The target is a histidine kinase from Actinomycetota, though the sequence below may be only one domain of it. Histidine kinases are signalling proteins that pass on phosphate through a histidine. The binder is a 91-residue minibinder. All structures and binding outcomes here are computed by a model; nothing has been measured.

Target sequence: MTQRERVKIAQELHDGIAQDLVGLSYSLDLLLAAPETPSVTRIELRTILFKVSALIESVRAEIFNLRAQELLSFEQSLRALLLELRSTVELKIAREDFAISAHIEEELLAISRELLRNSLKHSGASVIEISISKSENSMQYIYRDNGKGMNTPKSAGFGIRGIQERCSAINGALTTSSSSQGTNYSITLPS

Starting binder sequence: MSEAEFIYMILEEIHELLVGEFESIQRSPNPKSPPSRAALRQIMKLAESNMKYLEVLIRFTDDEEFKEKLRRLKEEVEELYREVKEFYERN

The site on the target is almost entirely helical. One stretch runs from Q3 to L31 and another from T41 to Q69, with M1, A34, E36 and P38 in loops. Much of the surface is hydrophobic (L13, I17, L21, L24, L28, L31, L45, I48, V52, L55, V59), with polar and charged residues set among it, notably H14, D20, E44, K51 and S58.

The binder lays two helices on this surface. In helix 1, I7, I10, L11, I14, L17 and L18 face the hydrophobic residues, while S24 and R27 meet E44 through an H-bond and a salt bridge. In helix 2, L46 and L57 pack against the target, and Y53 makes H-bonds to D20 and the backbone of G16. This starting design is the first reference.

### Trial 1: I10L, L11V, L17V

With I10L, L11V and L17V, all in helix 1, this binder is predicted to grip the target worse than the reference. I10 packs on the target's V59, and L10 adds I17. L11 rests on I17, which V11 hardly reaches. L17 covers I48, K51 and V52, but V17 keeps only K51. The shorter valines probably fill less of the hydrophobic surface, though the three changes are not separated. The reference stays.

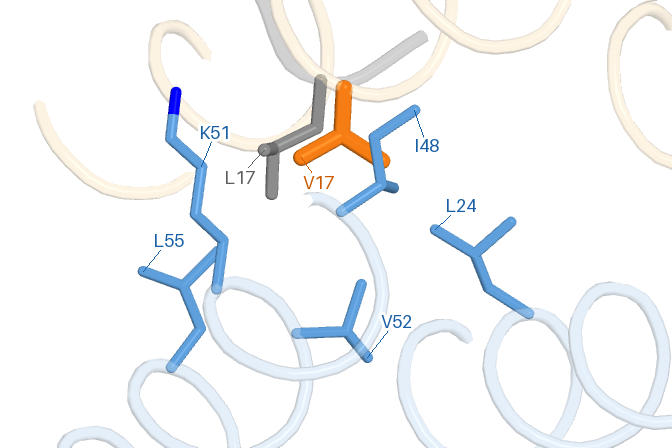
Close-up of L17V, with the old side chain gray, the new one orange and target residues L24, I48, K51, V52 and L55 blue. In every panel, a dashed line is a polar contact in that particular model; only those that persist from model to model count as bonds in the text.

### Trial 2: E21R, S24D, L57N

Consider E21R and S24D in helix 1 with L57N in helix 2. Relative to the reference, the predicted affinity of this mutant is lowered by a wide margin. In the reference, E21 packs on L28, S24 H-bonds to E44, and L57 packs on L13. The model finds no reliable placement for the mutant, so its new contacts are unknown. One likely cost is the negative charge of D24 beside that of the target's E44. The reference is unchanged.

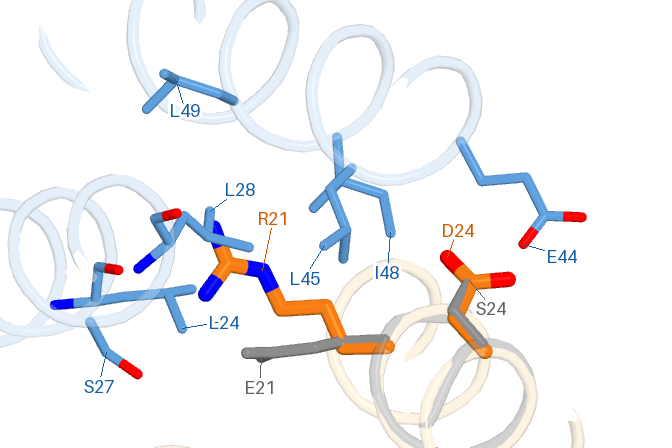
Close-up of E21R and S24D, laid onto the earlier design's pose, with target residues L24, S27, L28, E44, L45, I48 and L49.

### Trial 3: L11F, I25L, A39V

In terms of binding the target, L11F and I25L in helix 1 with A39V in helix 2 presumably make the mutant far inferior to the reference. L11 packs on I17, while I25 and A39 both pack on L31. Again the mutant's placement is too uncertain to read contacts from. F11 and V39 are bulkier than what they replace and may crowd a close-fitting surface. None of the three is carried forward.

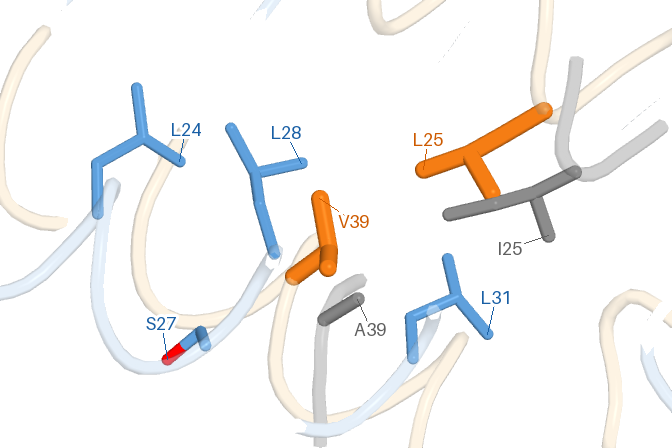
Close-up of A39V and I25L, with target residues L24, S27, L28 and L31.

### Trial 4: F6Y, L11A, E21D

Computationally, the mutant carrying F6Y, L11A and E21D, all in helix 1, binds far less favorably than the reference. F6 packs on H14 and E62, L11 on I17, and E21 on L28. The model cannot place this mutant with confidence either. A11 is much smaller than leucine and probably leaves I17 poorly covered, but the share of each change is unknown. The reference still stands.

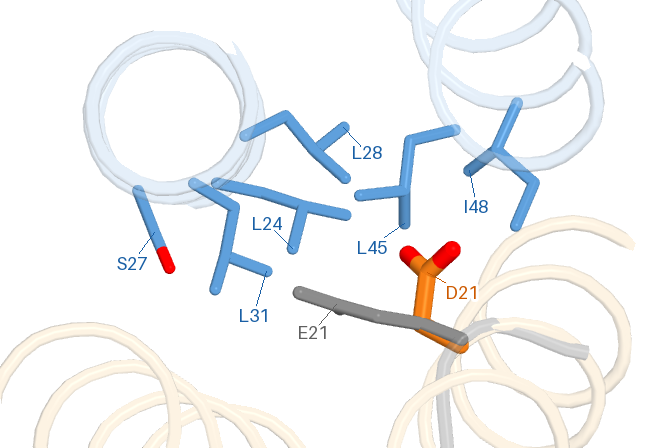
Close-up of E21D, laid onto the earlier design's pose, with target residues L24, S27, L28, L31, L45 and I48.

### Trial 5: E21F, S24V

With E21F and S24V, one helical turn apart in helix 1, this binder is predicted to grip the target better. E21 touches only L28, whereas F21 packs on L24, L28, L31, L45 and I48. S24 gives up its H-bond to E44, and V24 packs on E44 and L45 instead. Some neighbors lose contacts: L17 with I48, and I25 and A39 with L31. A large aromatic side chain probably suits this leucine-rich patch better than a charged one. Both changes are carried into the new reference.

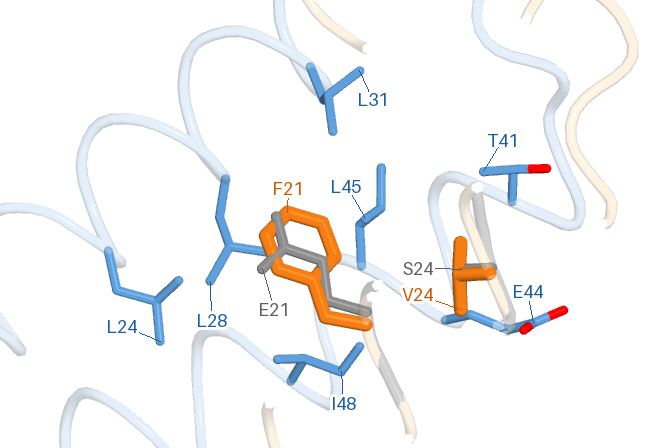
Close-up of E21F and S24V, with target residues L24, L28, L31, T41, E44, L45 and I48.

### Trial 6: L17K, Y53H

Consider L17K in helix 1 with Y53H in helix 2. Relative to the reference, this mutant's predicted affinity is much lowered. L17 packs on K51, V52 and L55, but K17 keeps only K51. Y53 packs on L13, G16, I17 and D20 and H-bonds to D20 and the backbone of G16. H53 keeps L13, I17 and the D20 H-bond, and loses the one to G16. A charged side chain at 17 is probably a poor match for V52 and L55. The reference keeps L17 and Y53.

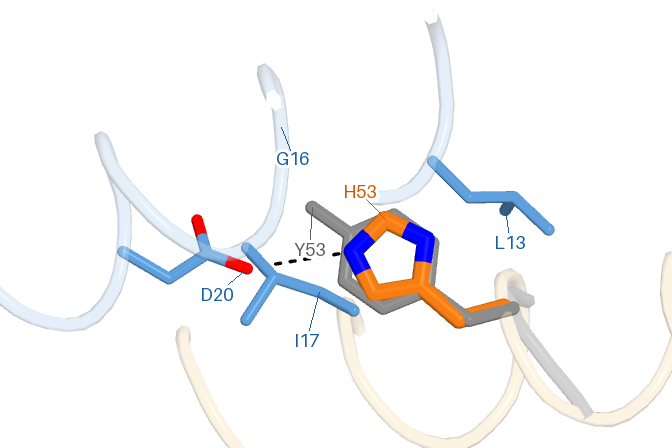
Close-up of Y53H, with target residues L13, G16, I17 and D20.

### Trial 7: E13D, I14D

In terms of binding the target, E13D and I14D, neighbors in helix 1, presumably make the mutant far inferior to the reference. E13 packs on L55 and I14 on L21. No dependable placement emerges for the mutant, so the replacement contacts cannot be described. D14 would set a negative charge against hydrophobic L21, a likely penalty. Neither change is kept.

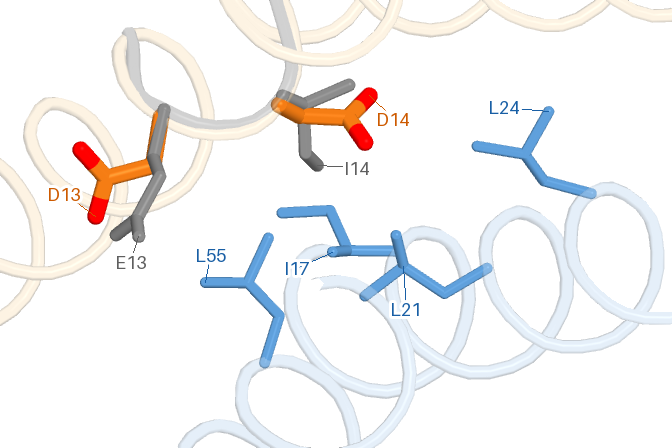
Close-up of I14D and E13D, laid onto the earlier design's pose, with target residues I17, L21, L24 and L55.

### Trial 8: A39L, Q42S

Computationally, the mutant carrying A39L and Q42S, both in helix 2, binds less favorably than the reference. A39 makes only light contact with S27 and L31, while L39 packs on L28. Q42 packs on G23, L24 and S27; S42 keeps just an H-bond to S27. Nearby, F21 gains V52 but loses L31. The added bulk of L39 may disturb the fit around it, though the pair cannot be separated. The reference holds.

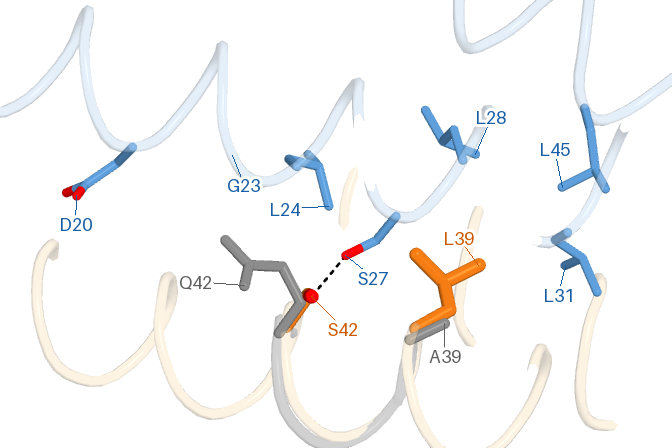
Close-up of Q42S and A39L, with target residues D20, G23, L24, S27, L28, L31 and L45.

### Trial 9: I10H, P35S, F60V

With I10H in helix 1 and P35S and F60V in helix 2, this binder is predicted to grip the target better. I10 packs only on V59. H10 keeps that contact, adds L55 and S58, and forms H-bonds to H14 and S58. S35 still packs on L31, as P35 does. V60 keeps M1 but gives up I9, and S49 loses an H-bond to D20. Histidine's polarity probably suits H14 and S58, although no mutant tests it alone. All three changes join the reference.

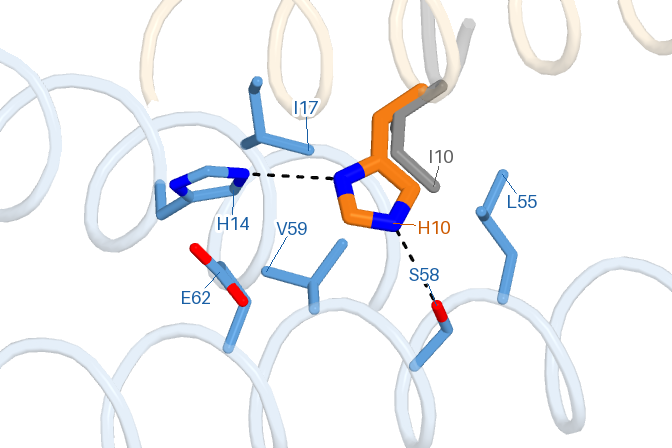
Close-up of I10H, with target residues H14, I17, L55, S58, V59 and E62.

### Trial 10: I7F, R27P

Consider I7F and R27P, near opposite ends of helix 1. Relative to the reference, the predicted affinity of this mutant is lowered. I7 packs on A10, L13 and H14; F7 exchanges A10 for I17. R27 forms a salt bridge with E44, while P27 has no lasting contact with the target. Losing that charge pairing is a plausible cause, but I7F may contribute. The reference retains I7 and R27.

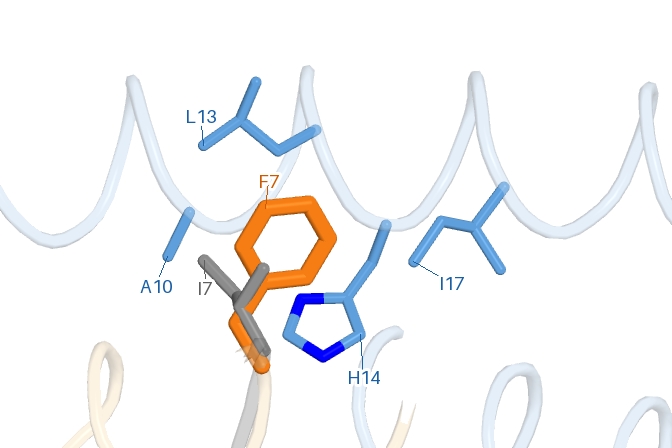
Close-up of I7F, with target residues A10, L13, H14 and I17.

### Trial 11: L17T, L57F

In terms of binding the target, L17T in helix 1 and L57F in helix 2 presumably make the mutant far inferior to the reference. L17 packs on K51 and V52, but T17 only grazes L24, I48, V52 and L55. F57 still packs on L13, as L57 does. H10 loses its packing on L55. Threonine is smaller and more polar than leucine, so it probably covers this hydrophobic area poorly. The reference does not change.

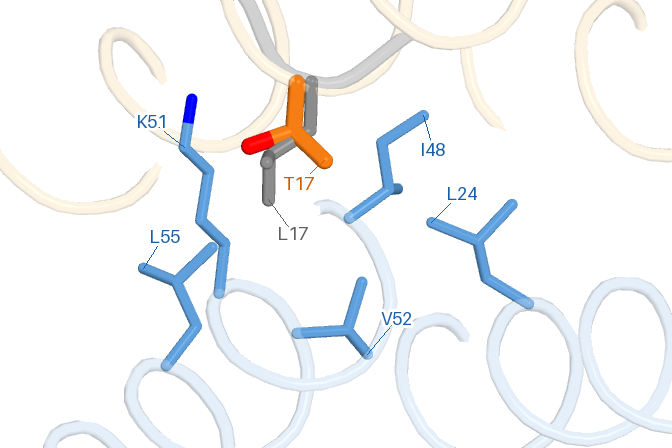
Close-up of L17T, with target residues L24, I48, K51, V52 and L55.

### Trial 12: L11Q, L17E, V24R

Computationally, the mutant carrying L11Q, L17E and V24R, all in helix 1, binds far less favorably than the reference. L11 packs on I17, L17 on K51 and V52, and V24 on E44 and L45. The mutant's position is unresolved in the model, so any new pairing, such as R24 with E44, remains unconfirmed. Three hydrophobic side chains become polar or charged at once, which probably weakens the packing. All three are dropped.

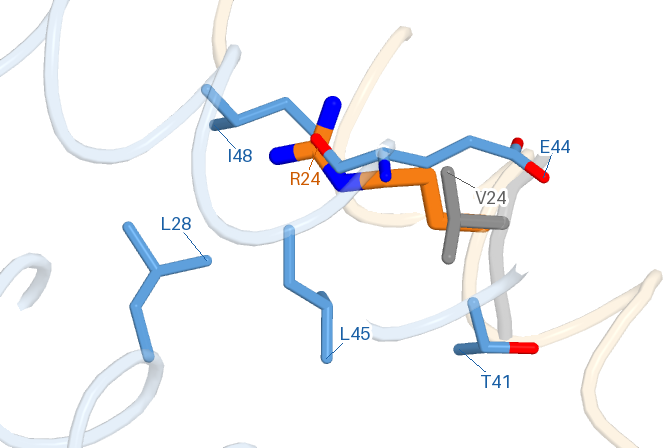
Close-up of V24R, laid onto the earlier design's pose, with target residues L28, T41, E44, L45 and I48.

### Trial 13: Q42N, V60I

With Q42N and V60I, both in helix 2, this binder is predicted to grip the target about the same. Q42 packs on G23, L24 and S27, whereas N42 has only an H-bond to S27. V60 packs on M1, and I60 also reaches I9. The larger isoleucine may offset what the shorter asparagine gives up, but the pair does not show this directly. The reference keeps Q42 and V60.

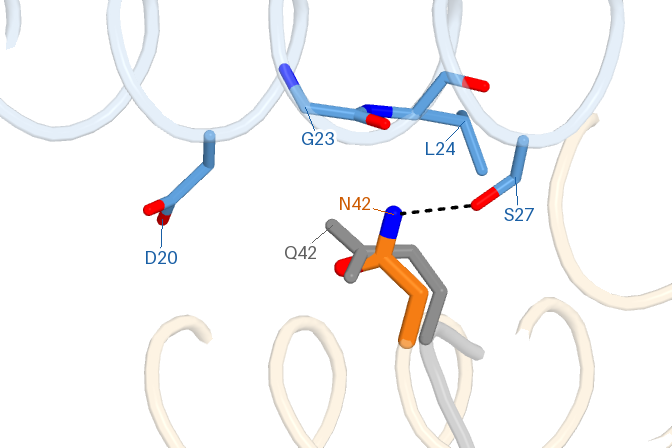
Close-up of Q42N, with target residues D20, G23, L24 and S27.

### Trial 14: I7E, E13Q

Consider I7E and E13Q in helix 1. Relative to the reference, this mutant's predicted affinity is lowered. I7 packs on A10, L13 and H14; E7 keeps all three and adds a salt bridge with the target's R6. Q13 stays on L55, as E13 does. The contacts alone do not explain the drop. A charge held against A10 and L13 may cost more than the salt bridge returns. Neither change is adopted.

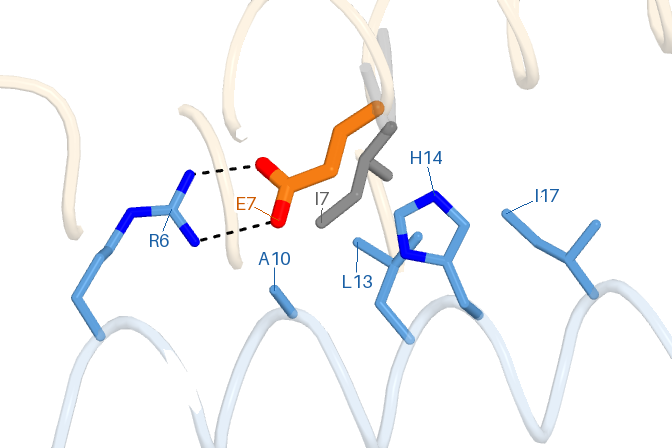
Close-up of I7E, with target residues R6, A10, L13, H14 and I17.

### Trial 15: H10Y, V24N, Y53W

In terms of binding the target, H10Y and V24N in helix 1 with Y53W in helix 2 presumably make the mutant far inferior to the reference. Y10 still H-bonds to S58 but only packs on H14. N24 gains an H-bond to E44 and keeps L45. W53 packs on L13 and G16, losing I17 and both H-bonds, to D20 and the backbone of G16. Losing that polar anchoring is a likely cause, though three changes are mixed. The reference is retained.

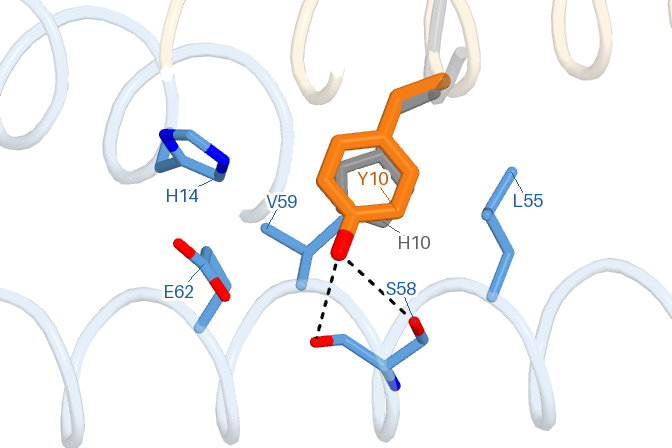
Close-up of H10Y, with target residues H14, L55, S58, V59 and E62.

### The overall best

The best design is the reference set in trial 9, which carries I10H, E21F, S24V, P35S and F60V. It is predicted to bind better than the starting design.

Final binder sequence: MSEAEFIYMHLEEIHELLVGFFEVIQRSPNPKSPSSRAALRQIMKLAESNMKYLEVLIRVTDDEEFKEKLRRLKEEVEELYREVKEFYERN

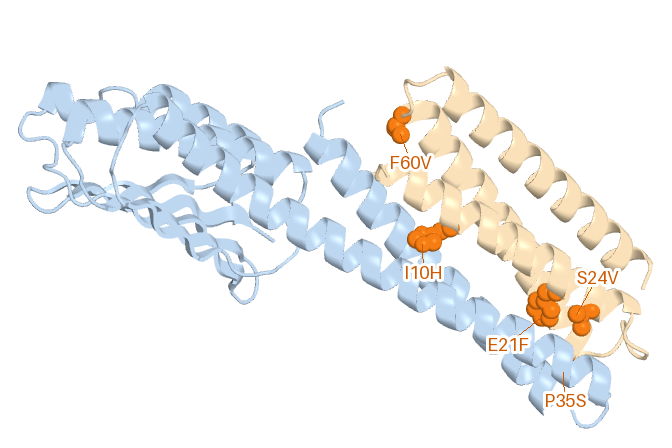
The whole final complex, with the target pale blue, the binder pale orange and the side chains that differ from the start shown as orange spheres.

### What this target wants from a binder

The predictions favor a hydrophobic face on helix 1. L11 covers I17, I14 covers L21, and L17 lies by K51 and V52. Every mutant that alters one of these fares worse, always in company with other changes, so keeping them is prudent rather than proven. At 17, valine, threonine, lysine and glutamate all appear in losing sets.

Around L24, L28, L31, L45 and I48, a large aromatic at 21 beside a small hydrophobic at 24 is favored as a pair. Aspartate, arginine and asparagine at 24 all occur in mutants predicted far worse. R27 is worth keeping for its salt bridge with E44.

Near H14 and S58, histidine at 10 looks useful; leucine and tyrosine there both sit in weaker combinations. On helix 2, Y53 combines packing with H-bonds to D20 and G16, and neither histidine nor tryptophan reproduces the full set. A39 is best left small, since valine and leucine both come with losses. Positions 42 and 60 seem more forgiving, as Q42N with V60I changes little.

Above all, avoid placing charge against the hydrophobic surface, and do not count on one new polar contact to repay lost packing.